# Tuning a minibinder against a cobalamin B12-binding domain

The target is a cobalamin B12-binding domain-containing protein from Actinomycetes.

Target sequence: MAVGSGNGLSIVISSTASDTHTWNLVFLRMYLEELGHDVVNLGPCVAEDELVPGCLDARPDVIVLSSVNGHGFRDGLRAIARIREHPDLRGVTTVIGGKLDVAALTADQERALADAGFDAVFSDSHPGGSFVALLAGVRAELAS

Starting binder, the first working design: MDAEEEALRKFRKYTGISPRLAEYFLELLVELLEDPEAIDEVERMAKSSLFSEKTKEMLRLIIEVAREYYAQ

Here is the predicted structure of the unmutated complex.
């Protein structure tokens, strides 16, 4: 029996390897839980060899990487490579958002993240309508 | 009473706020008291996010508390 939106997704949120910030993860967790999703927060400074086991244990519908230290582009490329090479994670919808470079990402950088395997990139990001739409799409796909 | 306790007390007075949500607001406040450069960013995110109006109001409260802490 669901109370409110009991058919929520299981979502892992995680910082990138070099990012010690946690306020972005707290904010994101509050947002996703208000939307009715179940959230597993892996925390700050999650290196690739910690990210993959954490995701395997949580078995999420969606993986969300968040970085606000300006190094998320580089760290994100490393993280997504590890996710996409793992047979049990390669199909999991994976996105990245936040302040991913010291300057706004170029179109080439966004394309590089997408080509590496991210299903979406939110480079000036706060949780907004396009993120909500992506989550709704994942929910619809799983229900079919 | 420190800023953390004052914020928690204020949040508990709001009808309908869950203890879990109050704990998240408190955790965010602690982060802002440790990283004042994040205050402006959280304010921008709170204004543009699709949070409920009650949640936005509570975010404004913790931002106010954090700013008052650093104004002293």
């Amino acid at each position: 029996m669901a109370v409110g939106s009991g058919n929520g997704l299981s979502i892992v949120i995680s910082s990138t390897a070099s990012d010690t910030h946690t306020w972005n993860l707290v904010f994101l967790r509050m947002y996703l839980e208000e939307l009715g999703h179940d959230v597993v927060n892996l925390g700050p400074c999650v290196a690739e060899d910690e990210l993959v086991p954490g995701c395997l244990d949580a078995r999420p519908d969606v993986i969300v990487l968040s970085s606000v230290n300006g190094h998320g582009f580089r760290d994100g490329l490393r993280a997504i490579a590890r996710i996409r090479e793992h047979p049990d994670l390669r199909g999991v919808t994976t996105v990245i958002g936040g302040k991913l470079d010291v300057a706004a990402l170029t179109a080439d950088q966004e394309r590089a993240l997408a080509d590496a395997g991210f299903d979406a990139v939110f480079s000036d990001s706060h949780p907004g309508g396009s993120f909500v739409a992506l989550l709704a799409g994942v929910r619809a796909e799983l229900a079919s | 009473m420190d800023a953390e306790e004052e914020a928690l007390r204020k949040f508990r007075k709001y009808t309908g706020i869950s203890p879990r949500l109050a704990e998240y607001f408190l955790e965010l406040l602690v982060e802002l008291l440790e990283d004042p450069e994040a205050i402006d960013e959280v304010e921008r995110m709170a204004k543009s996010s699709l949070f409920s109006e009650k949640t936005k109001e509570m975010l404004r409260l913790i931002i106010e508390v954090a700013r008052e802490y650093y104004a002293q």

Every structure and effect described here is a computer prediction, and none has been measured.

## 1. Glu27Asn and Asp35Glu

Q: What would you expect Glu27Asn and Asp35Glu in the binder to do to binding?

A: Probably weaken it. The binder's Glu27, in helix 2, rests against target Val26, while its loop residue Asp35 only grazes target His21 and Trp23. The shorter asparagine may lose the Val26 contact, but the variant has no reliable pose, and either swap could be responsible. Both are dropped.

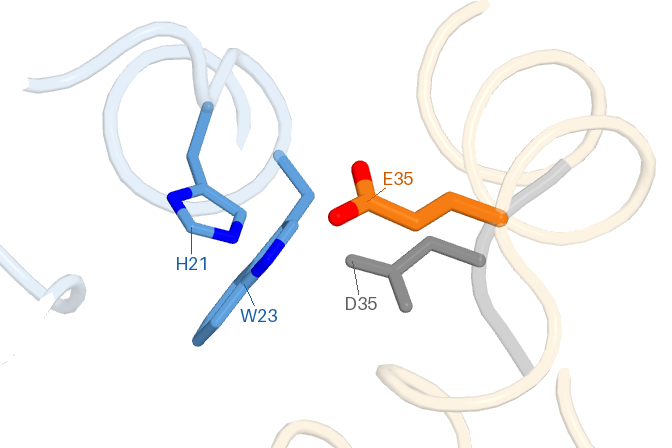
Asp35Glu near target His21 and Trp23, with the old side chain in gray, the new one in orange and target residues in blue. Each close-up shows one of several predicted models, with close polar atoms joined by dashes; the text follows the consensus of the predictions, so the two can differ.

## 2. Asp35Gln

Q: A colleague predicts that Asp35Gln binds more poorly than the working design. Is that so?

A: No, predicted binding is comparable. Glutamine skims target His21 and Trp23 just as aspartate does, so the charge here seems to matter little. Elsewhere, binder Leu50 picks up target Val132, with no evident benefit. Asp35 stays.

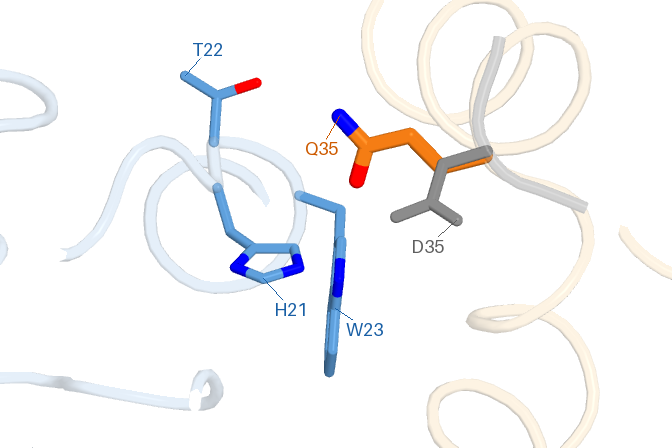
Asp35Gln beside target His21, Thr22 and Trp23.

## 3. Arg20Ile

Q: Would Arg20Ile help or hurt the interaction?

A: Hurt, the prediction says. The binder's Arg20, in helix 2, forms a salt bridge with target Glu33, despite lying near the like-charged target Arg29. Isoleucine cannot form that bridge, which may be why the variant finds no convincing position on the target. Arg20 stays.

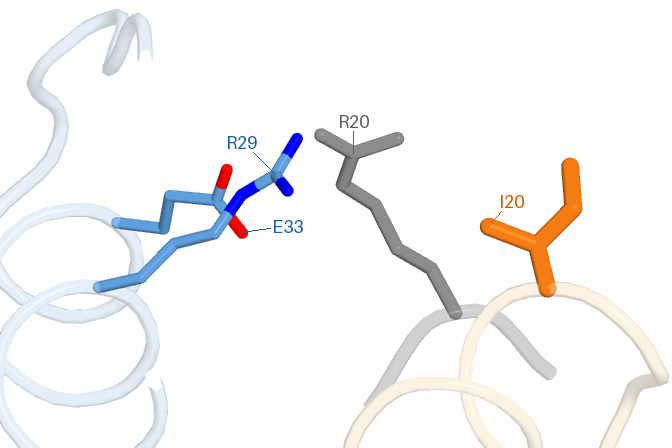
Arg20Ile with target Arg29 and Glu33.

## 4. Leu50Phe

Q: Is Leu50Phe likely to strengthen binding?

A: No, it probably weakens it. Leu50 sits in the binder's loop between helices 3 and 4, against target Tyr31. A rigid aromatic ring may fit this spot less well than leucine, though the variant's pose is too uncertain to show it. The swap is discarded.

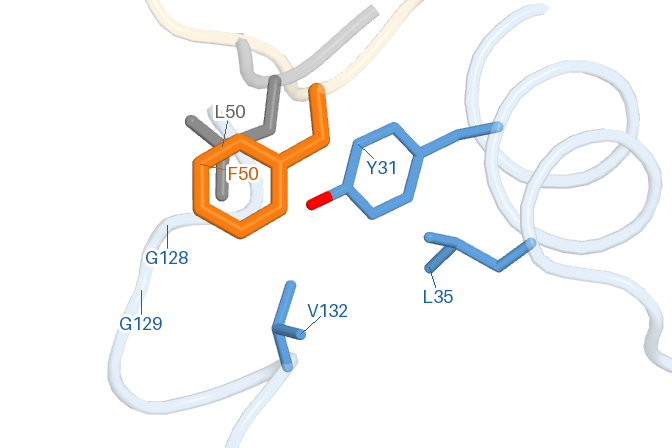
Leu50Phe among target Tyr31, Leu35, Gly128, Gly129 and Val132.

## 5. Val42Met

Q: Is Val42Met bad news for binding?

A: It is predicted to be neither good nor bad. From binder helix 3, both valine and methionine lie against target Trp23 and Phe27, so either hydrophobic side chain seems to serve. Binder Leu28 also gains target Met30, and binder Leu50 gains target Val132, without a clear payoff. Val42 remains.

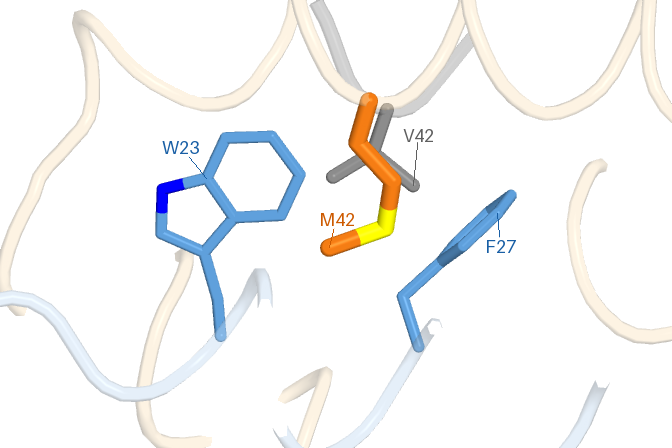
Val42Met next to target Trp23 and Phe27.

## 6. Arg20Gln and Ala38Met

Q: What, if anything, should Arg20Gln and Ala38Met do to binding?

A: They probably weaken it. Glutamine lacks the charge that pairs binder Arg20 with target Glu33. Methionine adds bulk where binder Ala38, in helix 3, meets target Trp23. The result echoes step 3, but with two swaps and no dependable pose, the cause stays open. Neither is kept.

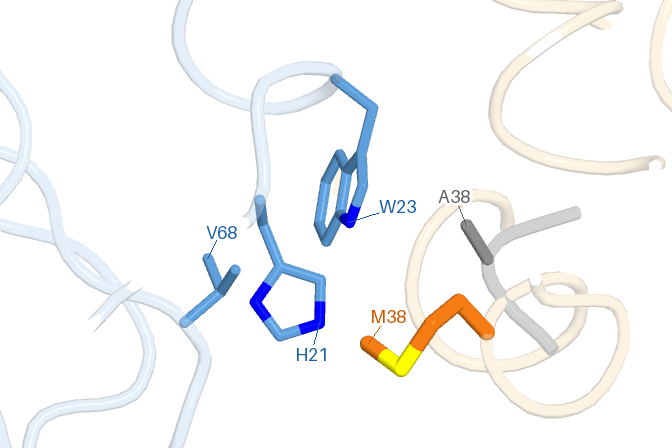
Ala38Met near target His21, Trp23 and Val68.

## 7. Glu27Asp and Glu31His

Q: Is my colleague right to expect poorer binding from Glu27Asp with Glu31His?

A: Yes, predicted binding is far weaker. In helix 2, binder Glu31 hydrogen-bonds to target Thr22 and nestles against both it and target Trp23. Histidine trades that acid for a ring, while aspartate shortens the binder's reach toward target Val26. Either could explain why the model cannot place this variant with confidence. Both are dropped.

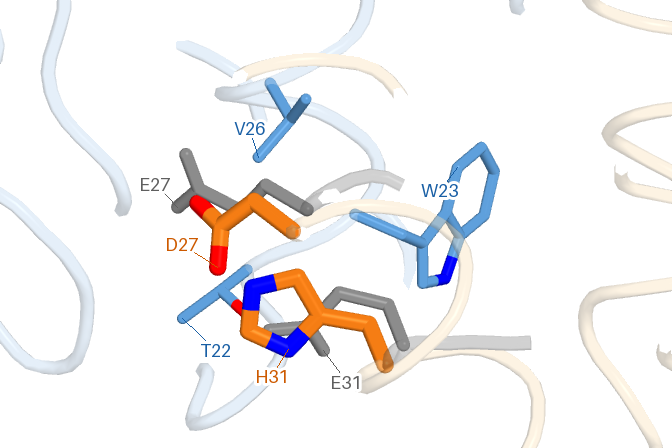
Glu31His and Glu27Asp with target Thr22, Trp23 and Val26.

## 8. Arg20Lys and Ser49Thr

Q: Would Arg20Lys and Ser49Thr help or hurt?

A: Neither, really, in the model. Lysine preserves the salt bridge to target Glu33, still near target Arg29, which suggests that positive charge is what binder position 20 needs. In the binder's loop, Ser49 brushes target Phe27, Tyr31 and Pro127, whereas threonine makes no consistent contact. The working design is unchanged.

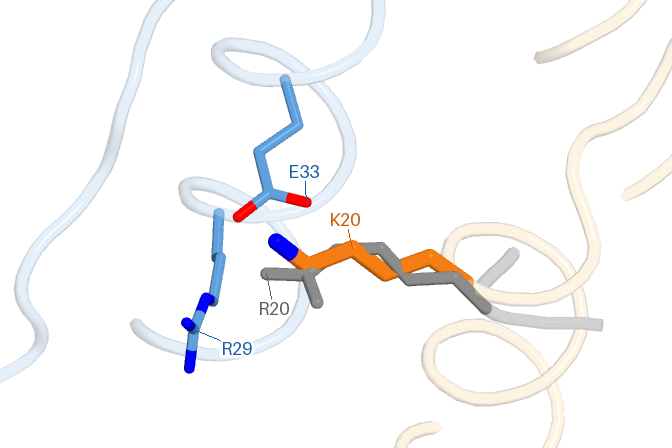
Arg20Lys beside target Arg29 and Glu33.

## 9. Phe51Tyr

Q: Is Phe51Tyr likely to strengthen binding?

A: No, it is predicted to weaken it sharply. The binder's loop residue Phe51 settles against target Phe27, Met30 and Tyr31, a largely hydrophobic patch. Tyrosine adds just a hydroxyl, yet no trustworthy pose emerges. That polar tip plausibly lacks room or a hydrogen-bond partner. The swap is rejected.

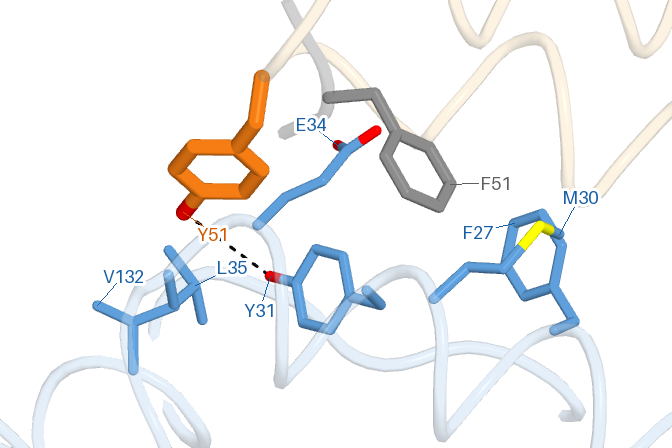
Phe51Tyr among target Phe27, Met30, Tyr31, Glu34, Leu35 and Val132.

## 10. Glu41Asp

Q: May I ask whether Glu41Asp is bad news for binding?

A: Neither good nor bad, by prediction. Binder Glu41, in helix 3, leans on target Trp23, and the shorter aspartate still reaches it. Length appears to matter little here, and Glu41 stays.

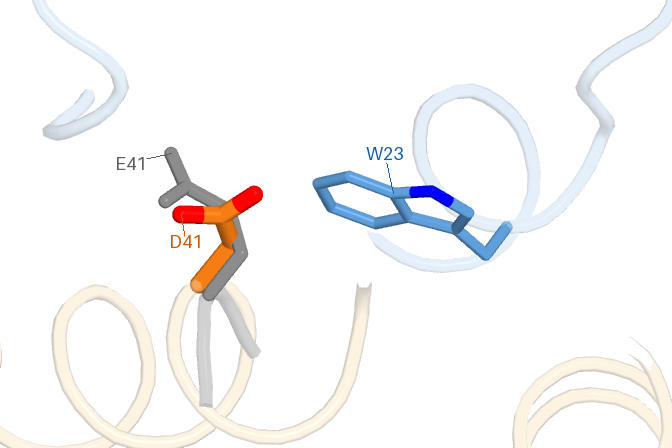
Glu41Asp next to target Trp23.

## 11. Ser49Val

Q: What would you expect Ser49Val to do to binding?

A: Probably nothing. Valine turns the binder's glancing contacts with target Phe27, Tyr31 and Pro127 into real packing. Binder Thr55 also settles against target Glu34, and binder Arg20 is no longer close to target Arg29. These changes look favorable and do not explain the flat result. Ser49 stays.

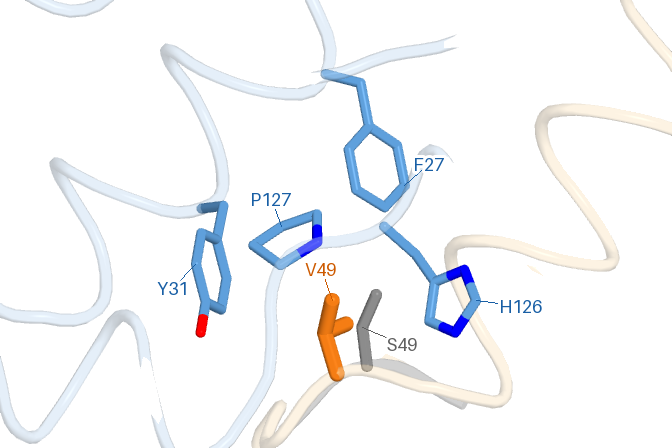
Ser49Val with target Phe27, Tyr31, His126 and Pro127.

## 12. Glu41Leu

Q: My colleague expects Glu41Leu to bind more poorly than the working design. Do you agree?

A: No, modelled binding is about the same. Leucine rests on target Trp23 as glutamate does. Binder Leu50 gains target Val132, and binder Arg20 loses its proximity to target Arg29. Together with step 10, this suggests that position 41 cares little about charge. The swap is left out.

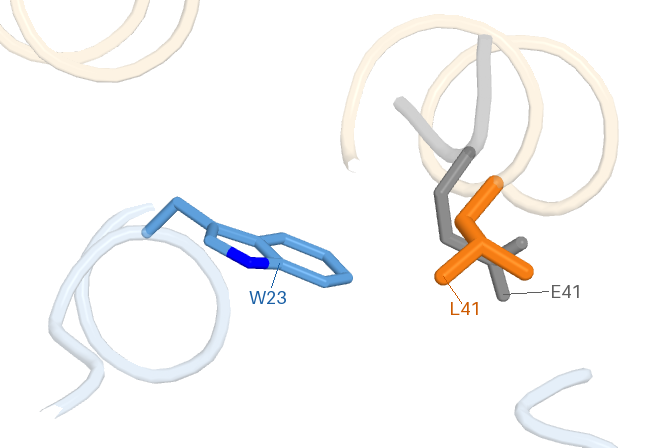
Glu41Leu beside target Trp23.

## 13. Leu28Glu

Q: Would Leu28Glu help or hurt the interaction?

A: Hurt, and badly, according to the prediction. Binder Leu28, in helix 2, presses against target Trp23. Glutamate puts a charge into that greasy contact, where shedding its surrounding water is likely costly. The variant has no settled pose, and Leu28 is retained.

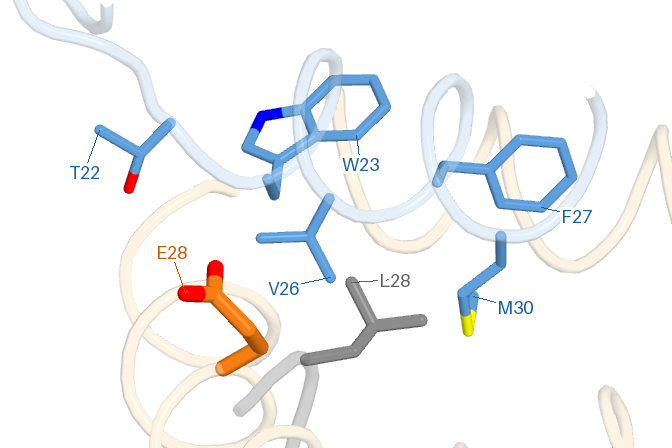
Leu28Glu, overlaid on the working design's pose, with target Thr22, Trp23, Val26, Phe27 and Met30.

## 14. Ser49Pro

Q: Is Ser49Pro likely to strengthen binding?

A: No, it probably weakens it. Binder Ser49 hardly meets target Phe27, Tyr31 and Pro127, so there is little direct contact to lose. Proline, however, restricts the backbone and may distort the loop carrying binder Leu50 and Phe51. The pose is too uncertain to confirm this, and serine stays.

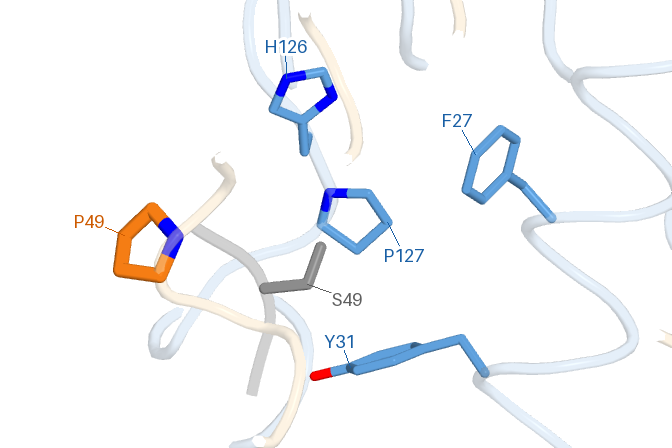
Ser49Pro near target Phe27, Tyr31, His126 and Pro127.

## 15. Glu31Asp

Q: Is Glu31Asp bad news for binding?

A: No, it is very good news, with a large predicted gain. Aspartate keeps the binder's hydrogen bond to target Thr22 and its packing against target Thr22 and Trp23, then adds a hydrogen bond to the Trp23 backbone. Binder Met45 also gains target Ser125.

Target Trp23 lies at the start of a helix, where backbone NH groups often lack partners, and the shorter acid seems well placed to supply one. Asp31 joins the working design.

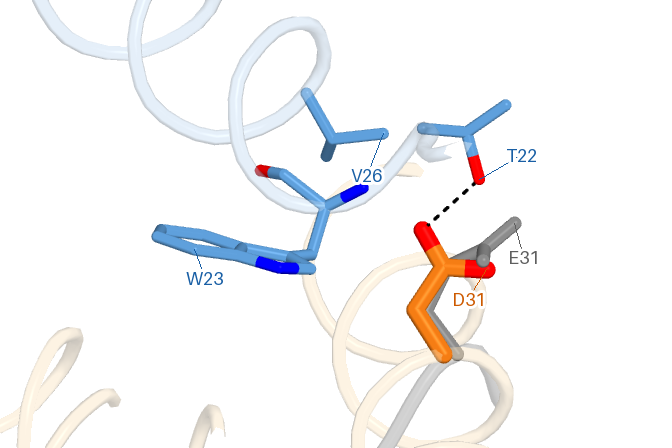
Glu31Asp with target Thr22, Trp23 and Val26.

## 16. Arg44Glu and Ser52Lys

Q: What would you expect from Arg44Glu together with Ser52Lys?

A: Probably stronger binding. In the binder's loop, Lys52 keeps a backbone hydrogen bond to target Glu34 and replaces serine's side-chain hydrogen bond with packing against that residue. Its positive charge may suit the acidic neighbor, though no salt bridge appears.

In helix 3, binder Arg44 hydrogen-bonds to target His126 and the backbone of target Asp124, while Glu44 holds no lasting contact. Binder Glu41 and Met45 also lose target Ser125. The contacts do not readily explain the gain, and neither swap can be credited alone. Both enter the working design.

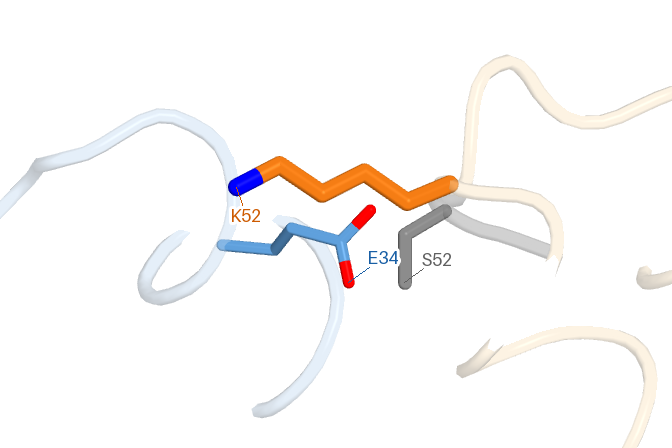
Ser52Lys next to target Glu34.

## 17. Phe51Gly

Q: Is it true, as my colleague predicts, that Phe51Gly binds more poorly than the working design?

A: Yes, far more poorly in the model. Binder Phe51 now covers target Phe27, Met30, Tyr31 and Glu34, whereas glycine only grazes the last two. Binder Val42 loses target Phe27, and binder Leu50 loses its backbone hydrogen bond to target Tyr31. A new contact between binder Leu59 and target Met30 seems small compensation for leaving the patch bare. Glycine is rejected.

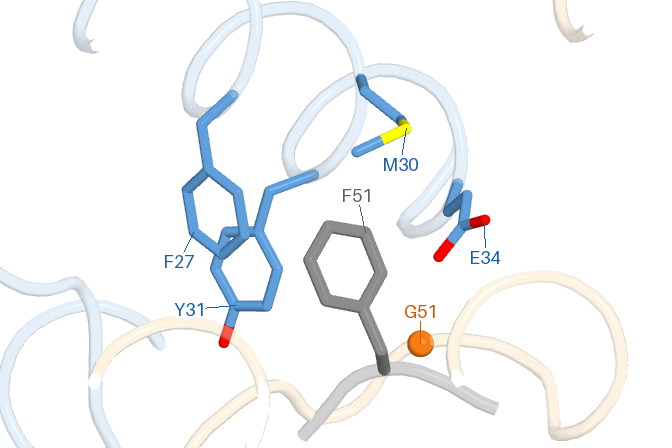
Phe51Gly with target Phe27, Met30, Tyr31 and Glu34.

## 18. Phe51Met

Q: Would Phe51Met help or hurt the interaction?

A: Help, the prediction says. Methionine keeps phenylalanine's contacts with target Phe27, Met30, Tyr31 and Glu34, and binder Leu21 newly meets target Met30. A flexible, nonpolar chain may mold to this patch better than a ring, without tyrosine's polar tip or the gap glycine leaves. Met51 is carried forward.

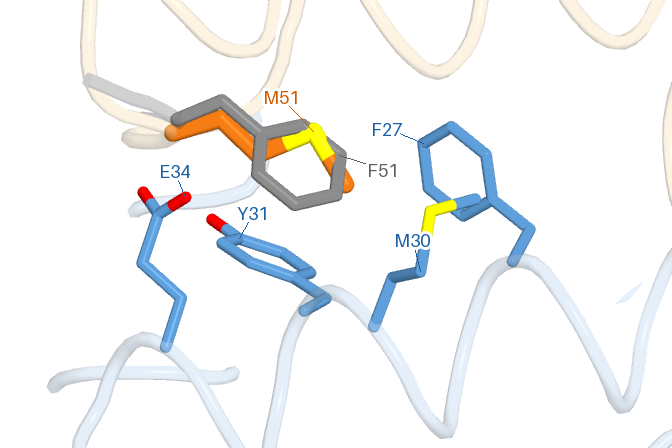
Phe51Met against target Phe27, Met30, Tyr31 and Glu34.

## 19. Ser49Thr

Q: Is Ser49Thr on its own likely to strengthen binding?

A: No, it probably weakens it. Binder Ser49 now rests on target Tyr31, and threonine adds target Phe27. But binder Val42 loses Phe27, and binder Leu50 loses both target Val132 and its backbone hydrogen bond to Tyr31.

Threonine may nudge this loop out of place. Threonine and valine seem tolerated in steps 8 and 11, so any such cost probably depends on the surrounding sequence. Ser49 stays.

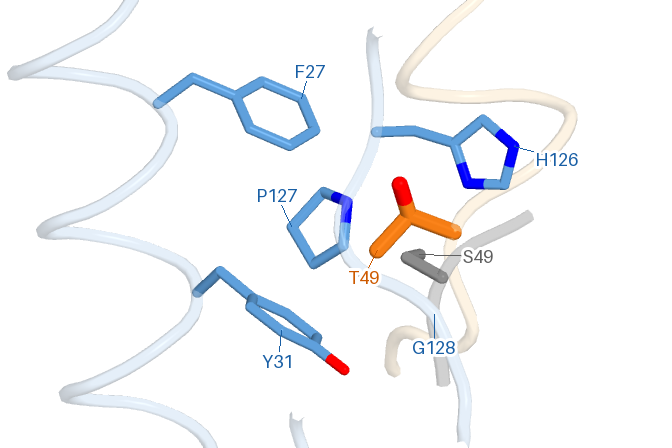
Ser49Thr near target Phe27, Tyr31, His126, Pro127 and Gly128.

## The final design

The best design comes from step 18 and carries Glu31Asp, Arg44Glu, Phe51Met and Ser52Lys. Its modelled interface is confident, and it is predicted to bind far better than the starting binder.

Final sequence: MDAEEEALRKFRKYTGISPRLAEYFLELLVDLLEDPEAIDEVEEMAKSSLMKEKTKEMLRLIIEVAREYYAQ

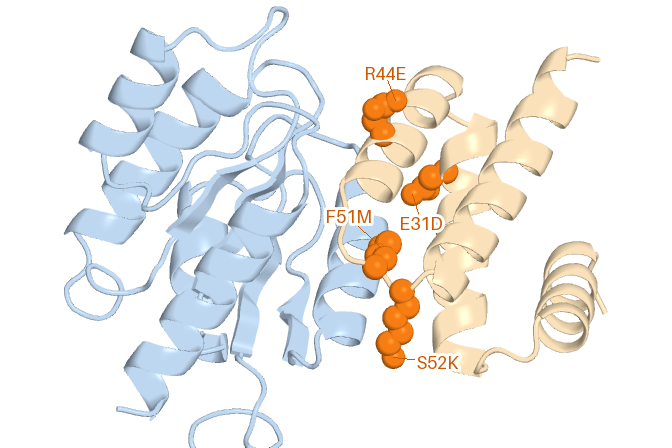
The whole final complex, with the target in pale blue, the binder in pale orange and side chains that differ from the start as orange spheres.

## What this target wants

The predictions favor hydrophobic cover over target Trp23, Phe27, Met30 and Tyr31. Binder Leu28, Val42 and Met45 handle the Trp23 end, while Leu21, Tyr24 and Phe25 meet Met30. Leu50 and position 51 cover the Tyr31 end, with methionine the best residue tried at 51.

Around that patch, they favor well-placed polar groups. Aspartate at binder position 31 bonds to target Thr22 and the Trp23 backbone. Arginine or lysine at binder position 20 pairs with target Glu33, and binder Tyr24 hydrogen-bonds to target Arg29 and Glu33. Binder Thr55 and the Lys52 backbone hold target Glu34, though Lys52 is supported only in combination with Glu44.

Binder positions 35, 41 and 42 accept the single swaps tried without gain. The predictions argue against an acid at 28, losing the positive charge at 20, phenylalanine at 50, tyrosine or glycine at 51, and proline at 49 or, in the final design, threonine there. Shortening Glu27 is also suspect, although it is only tested alongside other swaps.